# Editing a nanobody against a MoaF-related domain

The target was a MoaF-related domain-containing protein from Streptomyces, of which the sequence used may be a single domain. The site considered here combined strands and loops, and the binder was a 114-residue nanobody (VHH). All structures and outcomes were computed, with no measured affinity behind them.

Target sequence: MDTIGQTWAVDFGVDTPLGAGPFVATIRFDSTSKAVIVVTKGPGTLQGLTQNITYTSTRLRPCQYAITWHEPKTGAYVTQVEDFTARRVYDNILYGTKFFHMTGKLSRVR

Starting nanobody: QVQLVESGGGLVQVGGSLRLSCVVSGSGFYFSTIGWYRQAPGKRREMVADISFNKPPKYAGSVKGRFTISRDNAKKTSYLQMNNVKPEDTGVYYCRLKDDFDYWGQGTQVTVSS

Structure prediction before any mutation:
Amino acid sequence: MDTIGQTWAVDFGVDTPLGAGPFVATIRFDSTSKAVIVVTKGPGTLQGLTQNITYTSTRLRPCQYAITWHEPKTGAYVTQVEDFTARRVYDNILYGTKFFHMTGKLSRVR
Amino acid sequence: QVQLVESGGGLVQVGGSLRLSCVVSGSGFYFSTIGWYRQAPGKRREMVADISFNKPPKYAGSVKGRFTISRDNAKKTSYLQMNNVKPEDTGVYYCRLKDDFDYWGQGTQVTVSS
Repeated sequence: MDTIGQTWAVDFGVDTPLGAGPFVATIRFDSTSKAVIVVTKGPGTLQGLTQNITYTSTRLRPCQYAITWHEPKTGAYVTQVEDFTARRVYDNILYGTKFFHMTGKLSRVR
Repeated sequence: QVQLVESGGGLVQVGGSLRLSCVVSGSGFYFSTIGWYRQAPGKRREMVADISFNKPPKYAGSVKGRFTISRDNAKKTSYLQMNNVKPEDTGVYYCRLKDDFDYWGQGTQVTVSS
């Protein structure tokens, strides 16, 4: 599955480990290794956070990928499983000794 | 290694204003709580204000409405805007970063004179 040039939203629901209230982010895939992440809904200073990332992607099976990146603004390391068939994201965020697990619903924005 | 450096302290007249800064170096800032504490001679160190990455700021009752805490994540800096200062605001002001560990700065003196 080719996602280059597409923007996808991940809706993590409410009451995530990162705080109360809705958490939604978008990923715009600019190339096989470059993307833009935007937190469109999030608690506190996470609201509106925009990051240009360099990611690596491993295809696990058709339309299912494990992607990993370092966040230049937060300093976190993220490993995310994207299942475009089931429309699920499994997100793992490591920051120092803090480790955040959350699951989201994937949908195409454009 | 995390280091905190406060600045902006000094002499200020009653009713005046002063802005304190705390610059954090090293790792850790974005997902932590940063706060300001103060200690007057002969008294315990007390919380003045704190701000986390995901919640509204909190203030001690004695400064609410007069002081404002903020953070600039890009500069890894917290600010404490002190307005309408009173003699009881005199003391050493400390910046605190709470993450997995508890880090403190060296402090900056604020002296309120009439």

Numbering ran sequentially along each chain, without an antibody scheme. Each step edited the incumbent, the best design up to that point, and was compared with it. The starting nanobody had no reliably modelled binding position.

## Step 1: p.Phe53Ala

It would seem that p.Phe53Ala, in CDR2, lowered predicted affinity. Reducing the aromatic side chain to a methyl group may have removed useful hydrophobic surface, but neither version docked convincingly, so no contact could be blamed. The edit was dropped.

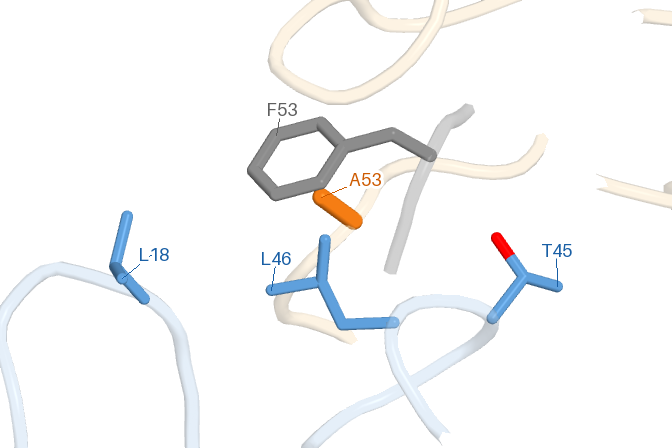
Close-up of p.Phe53Ala with target Leu18, Thr45 and Leu46, showing the old side chain in gray, the new in orange and target residues in blue. Throughout, dashed lines are the polar contacts of just the one model drawn; the discussion ignores those that don't recur across predictions.

## Step 2: p.Asp99Tyr

Against the incumbent, p.Asp99Tyr in CDR3 was predicted to be roughly equivalent. The tyrosine lay against target Tyr95, Gly96 and Lys98, hydrogen-bonding to the backbone of Tyr95 and, through its own backbone, to Lys98. These contacts brought no clear advantage, and Asp99 stayed.

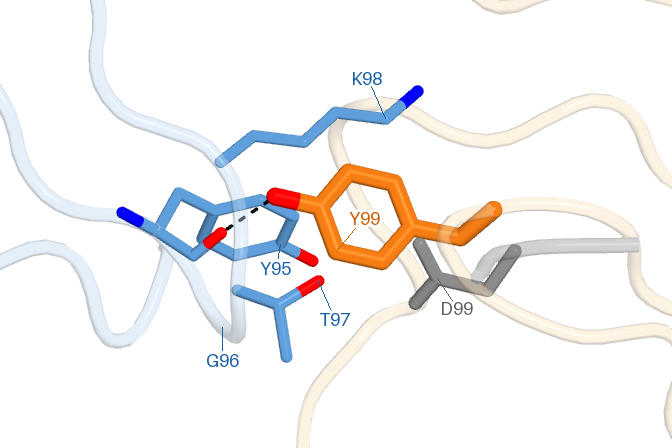
Close-up of p.Asp99Tyr with target Tyr95, Gly96, Thr97 and Lys98.

## Step 3: p.Asn54Tyr

With p.Asn54Tyr, modelled binding deteriorated. A small CDR2 amide had become a bulky aromatic group, but docking was uncertain before and after, leaving the loss unexplained. The incumbent stood.

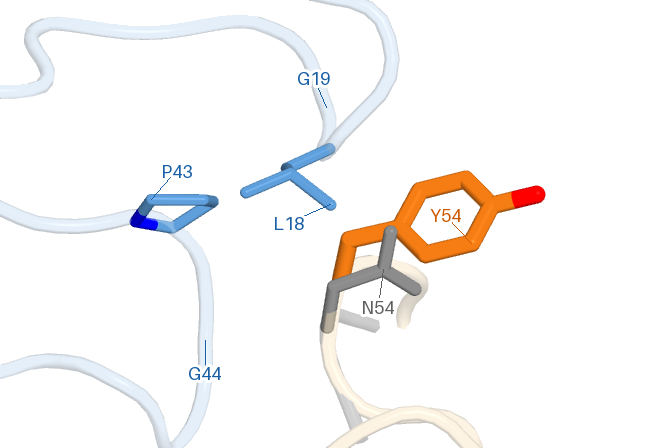
Close-up of p.Asn54Tyr with target Leu18, Gly19, Pro43 and Gly44.

## Step 4: p.Asn54Leu

Under p.Asn54Leu, interaction was predicted to be disfavoured, again without a dependable placement. Since both tyrosine and leucine fared worse, the position may have preferred a compact polar group. Asn54 was retained.

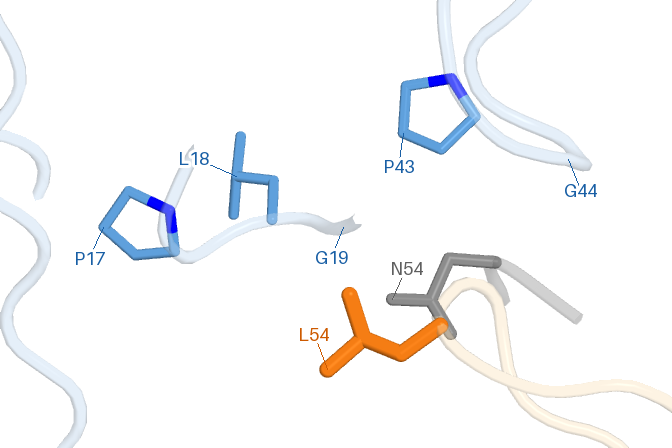
Close-up of p.Asn54Leu with target Leu18, Gly19, Pro43 and Gly44.

## Step 5: p.Tyr30Phe

The CDR1 edit p.Tyr30Phe probably made a better binder, according to the prediction. The nanobody now had a defined position, with Phe30 against target Leu46, Leu49 and Thr74 and its backbone hydrogen-bonded to Tyr95. Only a hydroxyl had been removed, which suggested that this largely nonpolar patch suited a ring with no polar group to bury. This design became the incumbent.

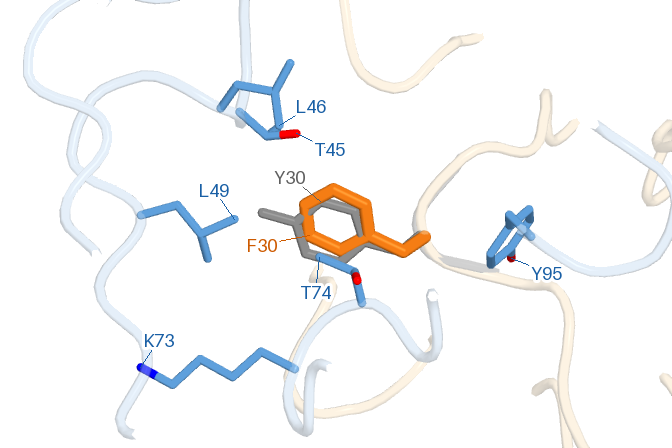
Close-up of p.Tyr30Phe with target Leu46, Leu49, Thr74 and Tyr95.

## Step 6: p.Phe30Ile and p.Asp99Gln

It appeared that p.Phe30Ile with p.Asp99Gln left predicted affinity far lower. A branched side chain replaced the ring beside the target's leucines, while neutral glutamine could not reproduce the salt bridge from Asp99 to target Lys98. Docking became uncertain, and either edit could have been responsible. Both were discarded.

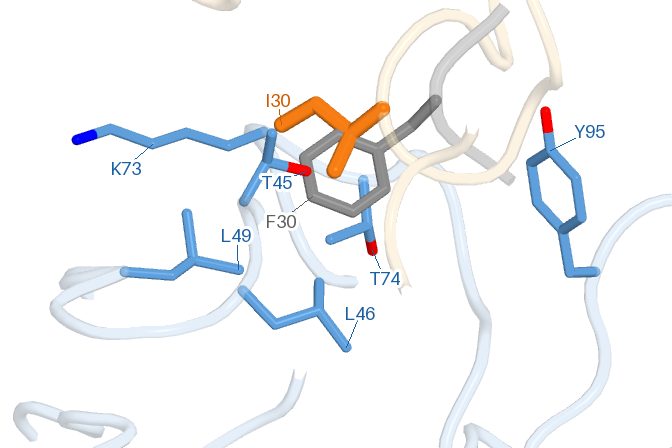
Close-up of p.Phe30Ile with target Leu46, Leu49, Thr74 and Tyr95.

## Step 7: p.Phe53Leu and p.Asn54Asp

Compared with the incumbent, p.Phe53Leu with p.Asn54Asp was computed to bind far more weakly. Phe53 had rested on target Leu46, its backbone hydrogen-bonding to Thr45, while Asn54 had touched Pro43 and bonded to the Leu18 backbone. The variant lacked a settled position. Aspartate cannot donate a hydrogen bond as asparagine does, although the missing ring might equally have mattered. Neither edit was kept.

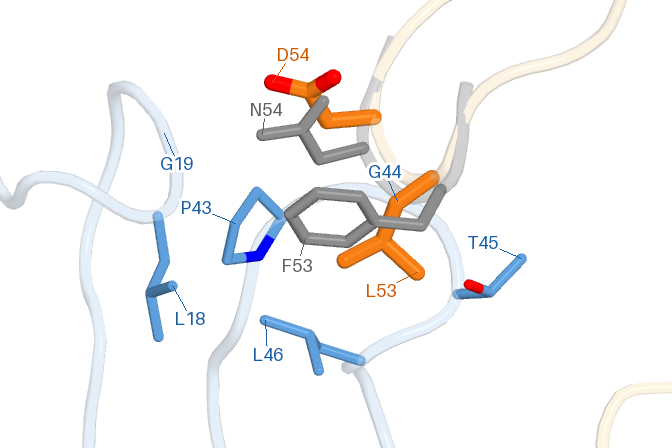
Close-up of p.Phe53Leu and p.Asn54Asp with target Leu18, Pro43, Thr45 and Leu46.

## Step 8: p.Phe53Asn

With p.Phe53Asn alone, predicted binding deteriorated sharply and no reliable complex remained. As with alanine earlier, the likely cost was the large hydrophobic ring, which had covered target Leu46 and perhaps steadied the binder's backbone against Thr45. Phe53 stayed.

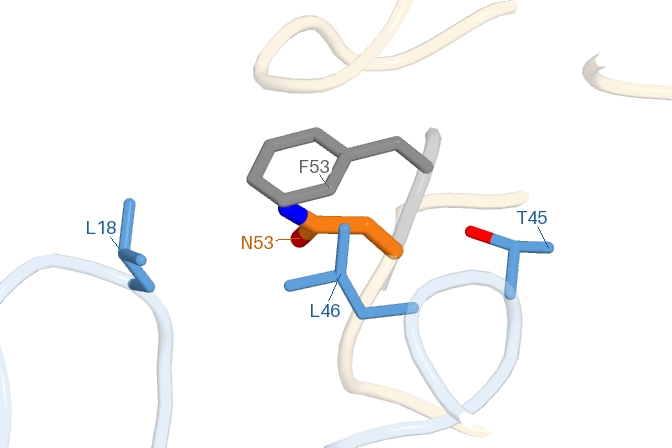
Close-up of p.Phe53Asn with target Leu18, Thr45 and Leu46.

## Step 9: p.Gly28Pro, p.Phe29Leu and p.Phe53Leu

Under p.Gly28Pro, p.Phe29Leu and p.Phe53Leu, modelled interaction was strongly disfavoured. Gly28 had grazed target Tyr95, and the Phe29 backbone had hydrogen-bonded to it; afterwards the nanobody could not be placed with confidence. Proline may have constrained CDR1, but Phe53 had also been removed from target Leu46, so the causes were inseparable. All three edits were dropped.

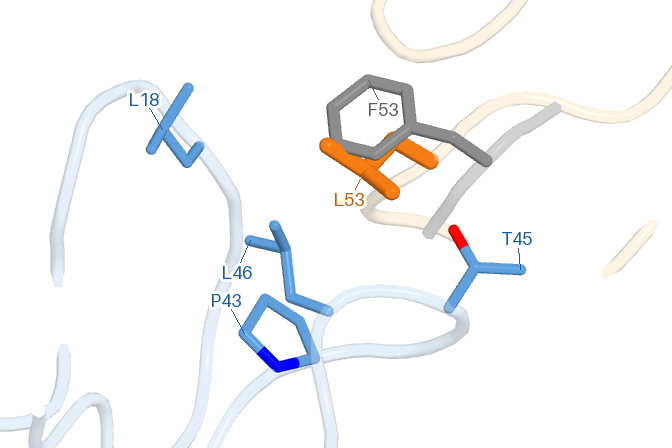
Close-up of p.Phe53Leu with target Leu18, Pro43, Thr45 and Leu46.

## Step 10: p.Gly28Tyr and p.Asp100Asn

The pair p.Gly28Tyr and p.Asp100Asn gave what was predicted to be a better binder. Where glycine had scarcely reached target Tyr95, Tyr28 covered Thr74, Gly75 and Tyr95. In CDR3, Asn100 preserved the aspartate's hydrogen bonds to target Thr97 and its backbone, while its packing shifted from Thr97 to Gly96.

Binder Phe30 also reached target Thr45, and Asp99 met Tyr95, although Phe29 and Phe30 lost their backbone bonds to Tyr95 and Phe31 left Leu18. The added aromatic surface plausibly helped, but neither edit was isolated. Both were carried forward.

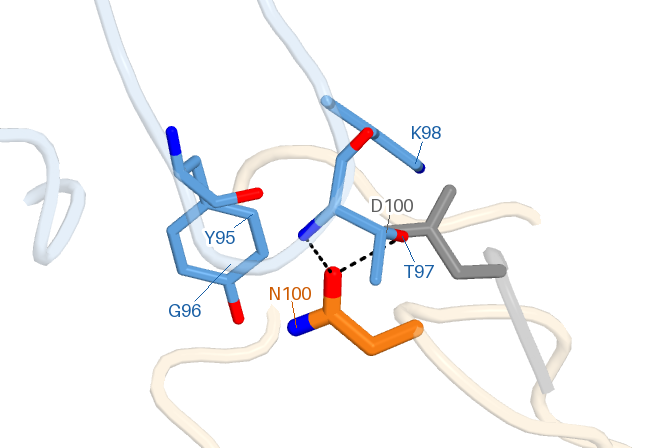
Close-up of p.Asp100Asn with target Tyr95, Gly96, Thr97 and Lys98.

## Step 11: p.Ser52Pro

It would seem that p.Ser52Pro raised predicted affinity. Neither residue at this CDR2 position made lasting contact with the target. Elsewhere, binder Phe31 gained target Lys98 and Asn100 gained Tyr95, while Phe53 lost Leu18. Proline may have stiffened the loop in a useful shape, though the contacts did not establish this. The edit joined the incumbent.

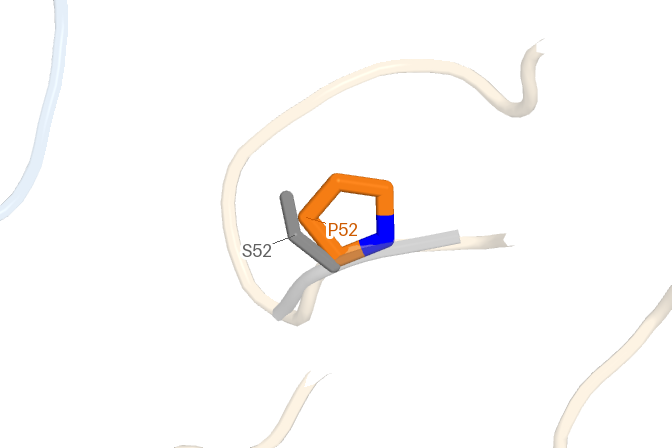
Close-up of p.Ser52Pro, with no target residue near enough to be drawn.

## Step 12: p.Tyr28Gly, p.Asp99Asn and p.Asn100Asp

Against the incumbent, p.Tyr28Gly, p.Asp99Asn and p.Asn100Asp together were predicted to bind much more weakly. Tyr28 had lain across target His70, Thr74, Gly75 and Tyr95, whereas glycine offered only a backbone bond to Tyr95. Asn99 merely brushed target Lys98, losing the aspartate's hydrogen bonds to Tyr95 and Lys98. Asp100 still bonded to target Thr97 but packed against Thr97 and Lys98 instead of Tyr95 and Gly96. Both loops thus loosened around Tyr95, a plausible shared cause. The set was discarded.

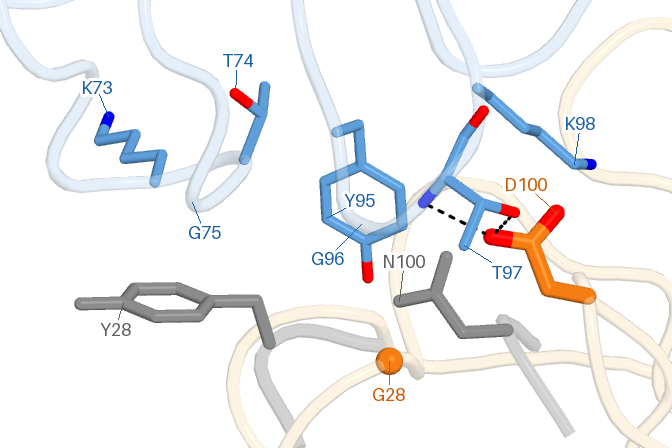
Close-up of p.Asn100Asp and p.Tyr28Gly with target Thr74, Gly75, Tyr95, Thr97 and Lys98.

## Step 13: p.Tyr28Asp

With p.Tyr28Asp, computed binding fell steeply. Aspartate still touched target Gly75 and Tyr95 but missed His70 and Thr74. Binder Phe31 lost its packing against target Lys98 and Phe100, gaining Leu18 and a backbone bond to Lys98. Phe29 gained a backbone bond to Tyr95, while framework Asn73 lost its bond to target Thr45. This single edit suggested that a broad ring at position 28 both covered the target and positioned the rest of CDR1. Tyr28 was retained.

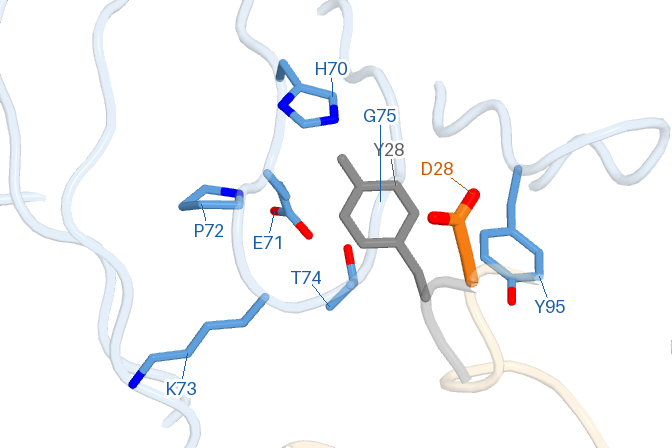
Close-up of p.Tyr28Asp with target His70, Thr74, Gly75 and Tyr95.

## Step 14: p.Ile34Val, p.Pro56Gly and p.Asp99Glu

Under p.Ile34Val, p.Pro56Gly and p.Asp99Glu, interaction was predicted to be favoured. Positions 34 in CDR1 and 56 in CDR2 had no persistent target contact before or after. The longer Glu99 repeated the aspartate's packing and hydrogen bond with target Tyr95, and its backbone bond to Lys98. Binder Tyr28 gained a backbone bond to Tyr95 and Phe53 regained Leu18, while Phe30 left Thr45. The loops may have settled differently, but no single edit could be credited. All three were carried forward.

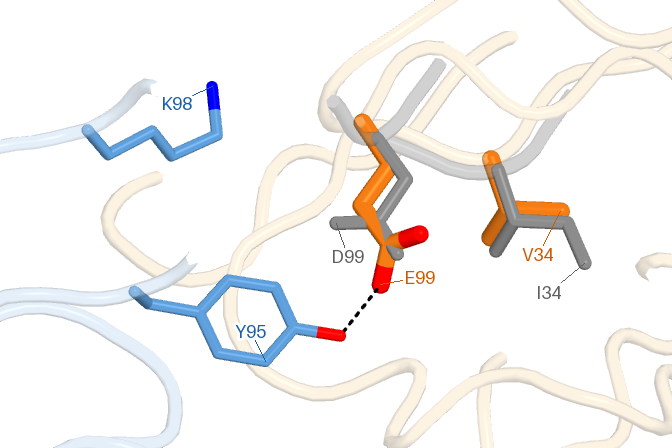
Close-up of p.Asp99Glu and p.Ile34Val with target Tyr95 and Lys98.

## Step 15: p.Tyr28Pro, p.Asn100Asp and p.Phe101Tyr

Combining p.Tyr28Pro, p.Asn100Asp and p.Phe101Tyr probably made a far worse binder, by prediction. Pro28 touched only target Tyr95, giving up Thr74, Gly75 and the backbone bond. Asp100 exchanged target Tyr95 and Gly96 for Lys98 and bonded to Thr97 but no longer to its backbone. CDR3 position 101 made no steady contact in either form. Binder Phe31 again traded target Lys98 and Phe100 for Leu18, and new backbone bonds from Phe29 and Phe30 to Tyr95 evidently did not compensate. The resemblance to step 13 implicated the missing Tyr28 ring without excluding the other edits. None was kept.

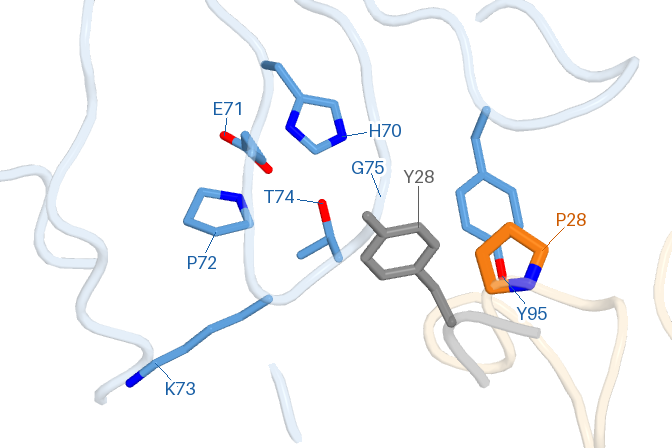
Close-up of p.Tyr28Pro with target His70, Thr74, Gly75 and Tyr95.

## Step 16: p.Ser27Asn, p.Phe30Met and p.Phe53Leu

It appeared that p.Ser27Asn, p.Phe30Met and p.Phe53Leu left predicted affinity much lower, with no trustworthy docking. Ser27 in CDR1 had only skimmed target Tyr95, whereas Phe30 and Phe53 had together engaged Leu18, Leu46, Leu49 and Thr74. Their replacements were hydrophobic but lacked flat rings, which seemed the likelier cause, though untested separately. The incumbent stood.

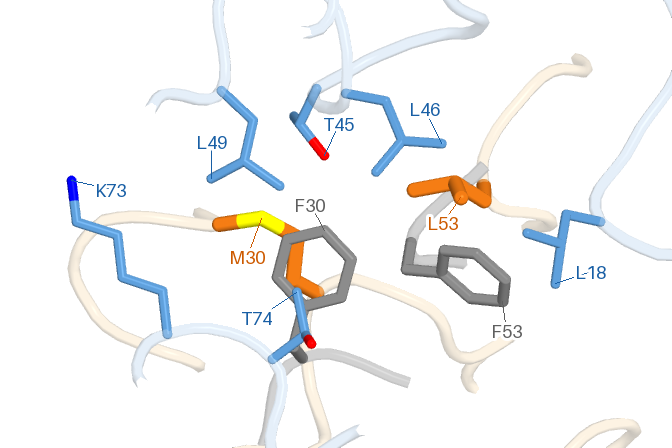
Close-up of p.Phe53Leu and p.Phe30Met with target Leu18, Leu46, Leu49 and Thr74.

## The resulting design

The best design came from step 14 and carried p.Gly28Tyr, p.Tyr30Phe, p.Ile34Val, p.Ser52Pro, p.Pro56Gly, p.Asp99Glu and p.Asp100Asn. It was predicted to bind far better than the start, through a confidently modelled interface.

Final nanobody: QVQLVESGGGLVQVGGSLRLSCVVSGSYFFFSTVGWYRQAPGKRREMVADIPFNKGPKYAGSVKGRFTISRDNAKKTSYLQMNNVKPEDTGVYYCRLKENFDYWGQGTQVTVSS

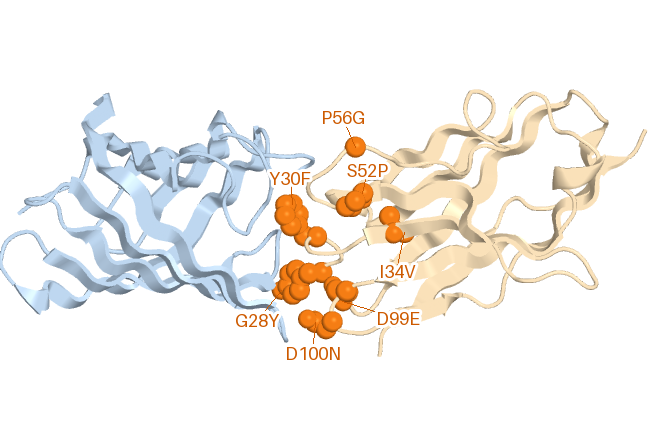
The whole final complex, with the target pale blue, the binder pale orange and side chains that differ from the start as orange spheres.

## What the predictions favoured

Aromatic binder residues carried much of the modelled interface. The predictions favoured phenylalanine at position 30 against target Leu46, Leu49 and Thr74, phenylalanine at 53 against Leu18 and Leu46, and tyrosine at 28 over Thr74, Gly75 and Tyr95. Binder Phe31, never edited, lay against target Thr74, Tyr95, Lys98 and Phe100.

Polar residues completed the fit. Binder Asn54 bonded to the target's Leu18 backbone, Glu99 to Tyr95 and Asn100 to Thr97, although the preferences at 99 and 100 rested mainly on combined edits. Framework Arg71 and Asn73 met target Thr45, and proline at 52 helped without steady contact.

The predictions argued against a ring hydroxyl at binder position 30 and against tyrosine or leucine at 54. Above all, every variant that removed an aromatic ring from position 28, 30 or 53 was predicted to bind more weakly, even when the replacement was hydrophobic.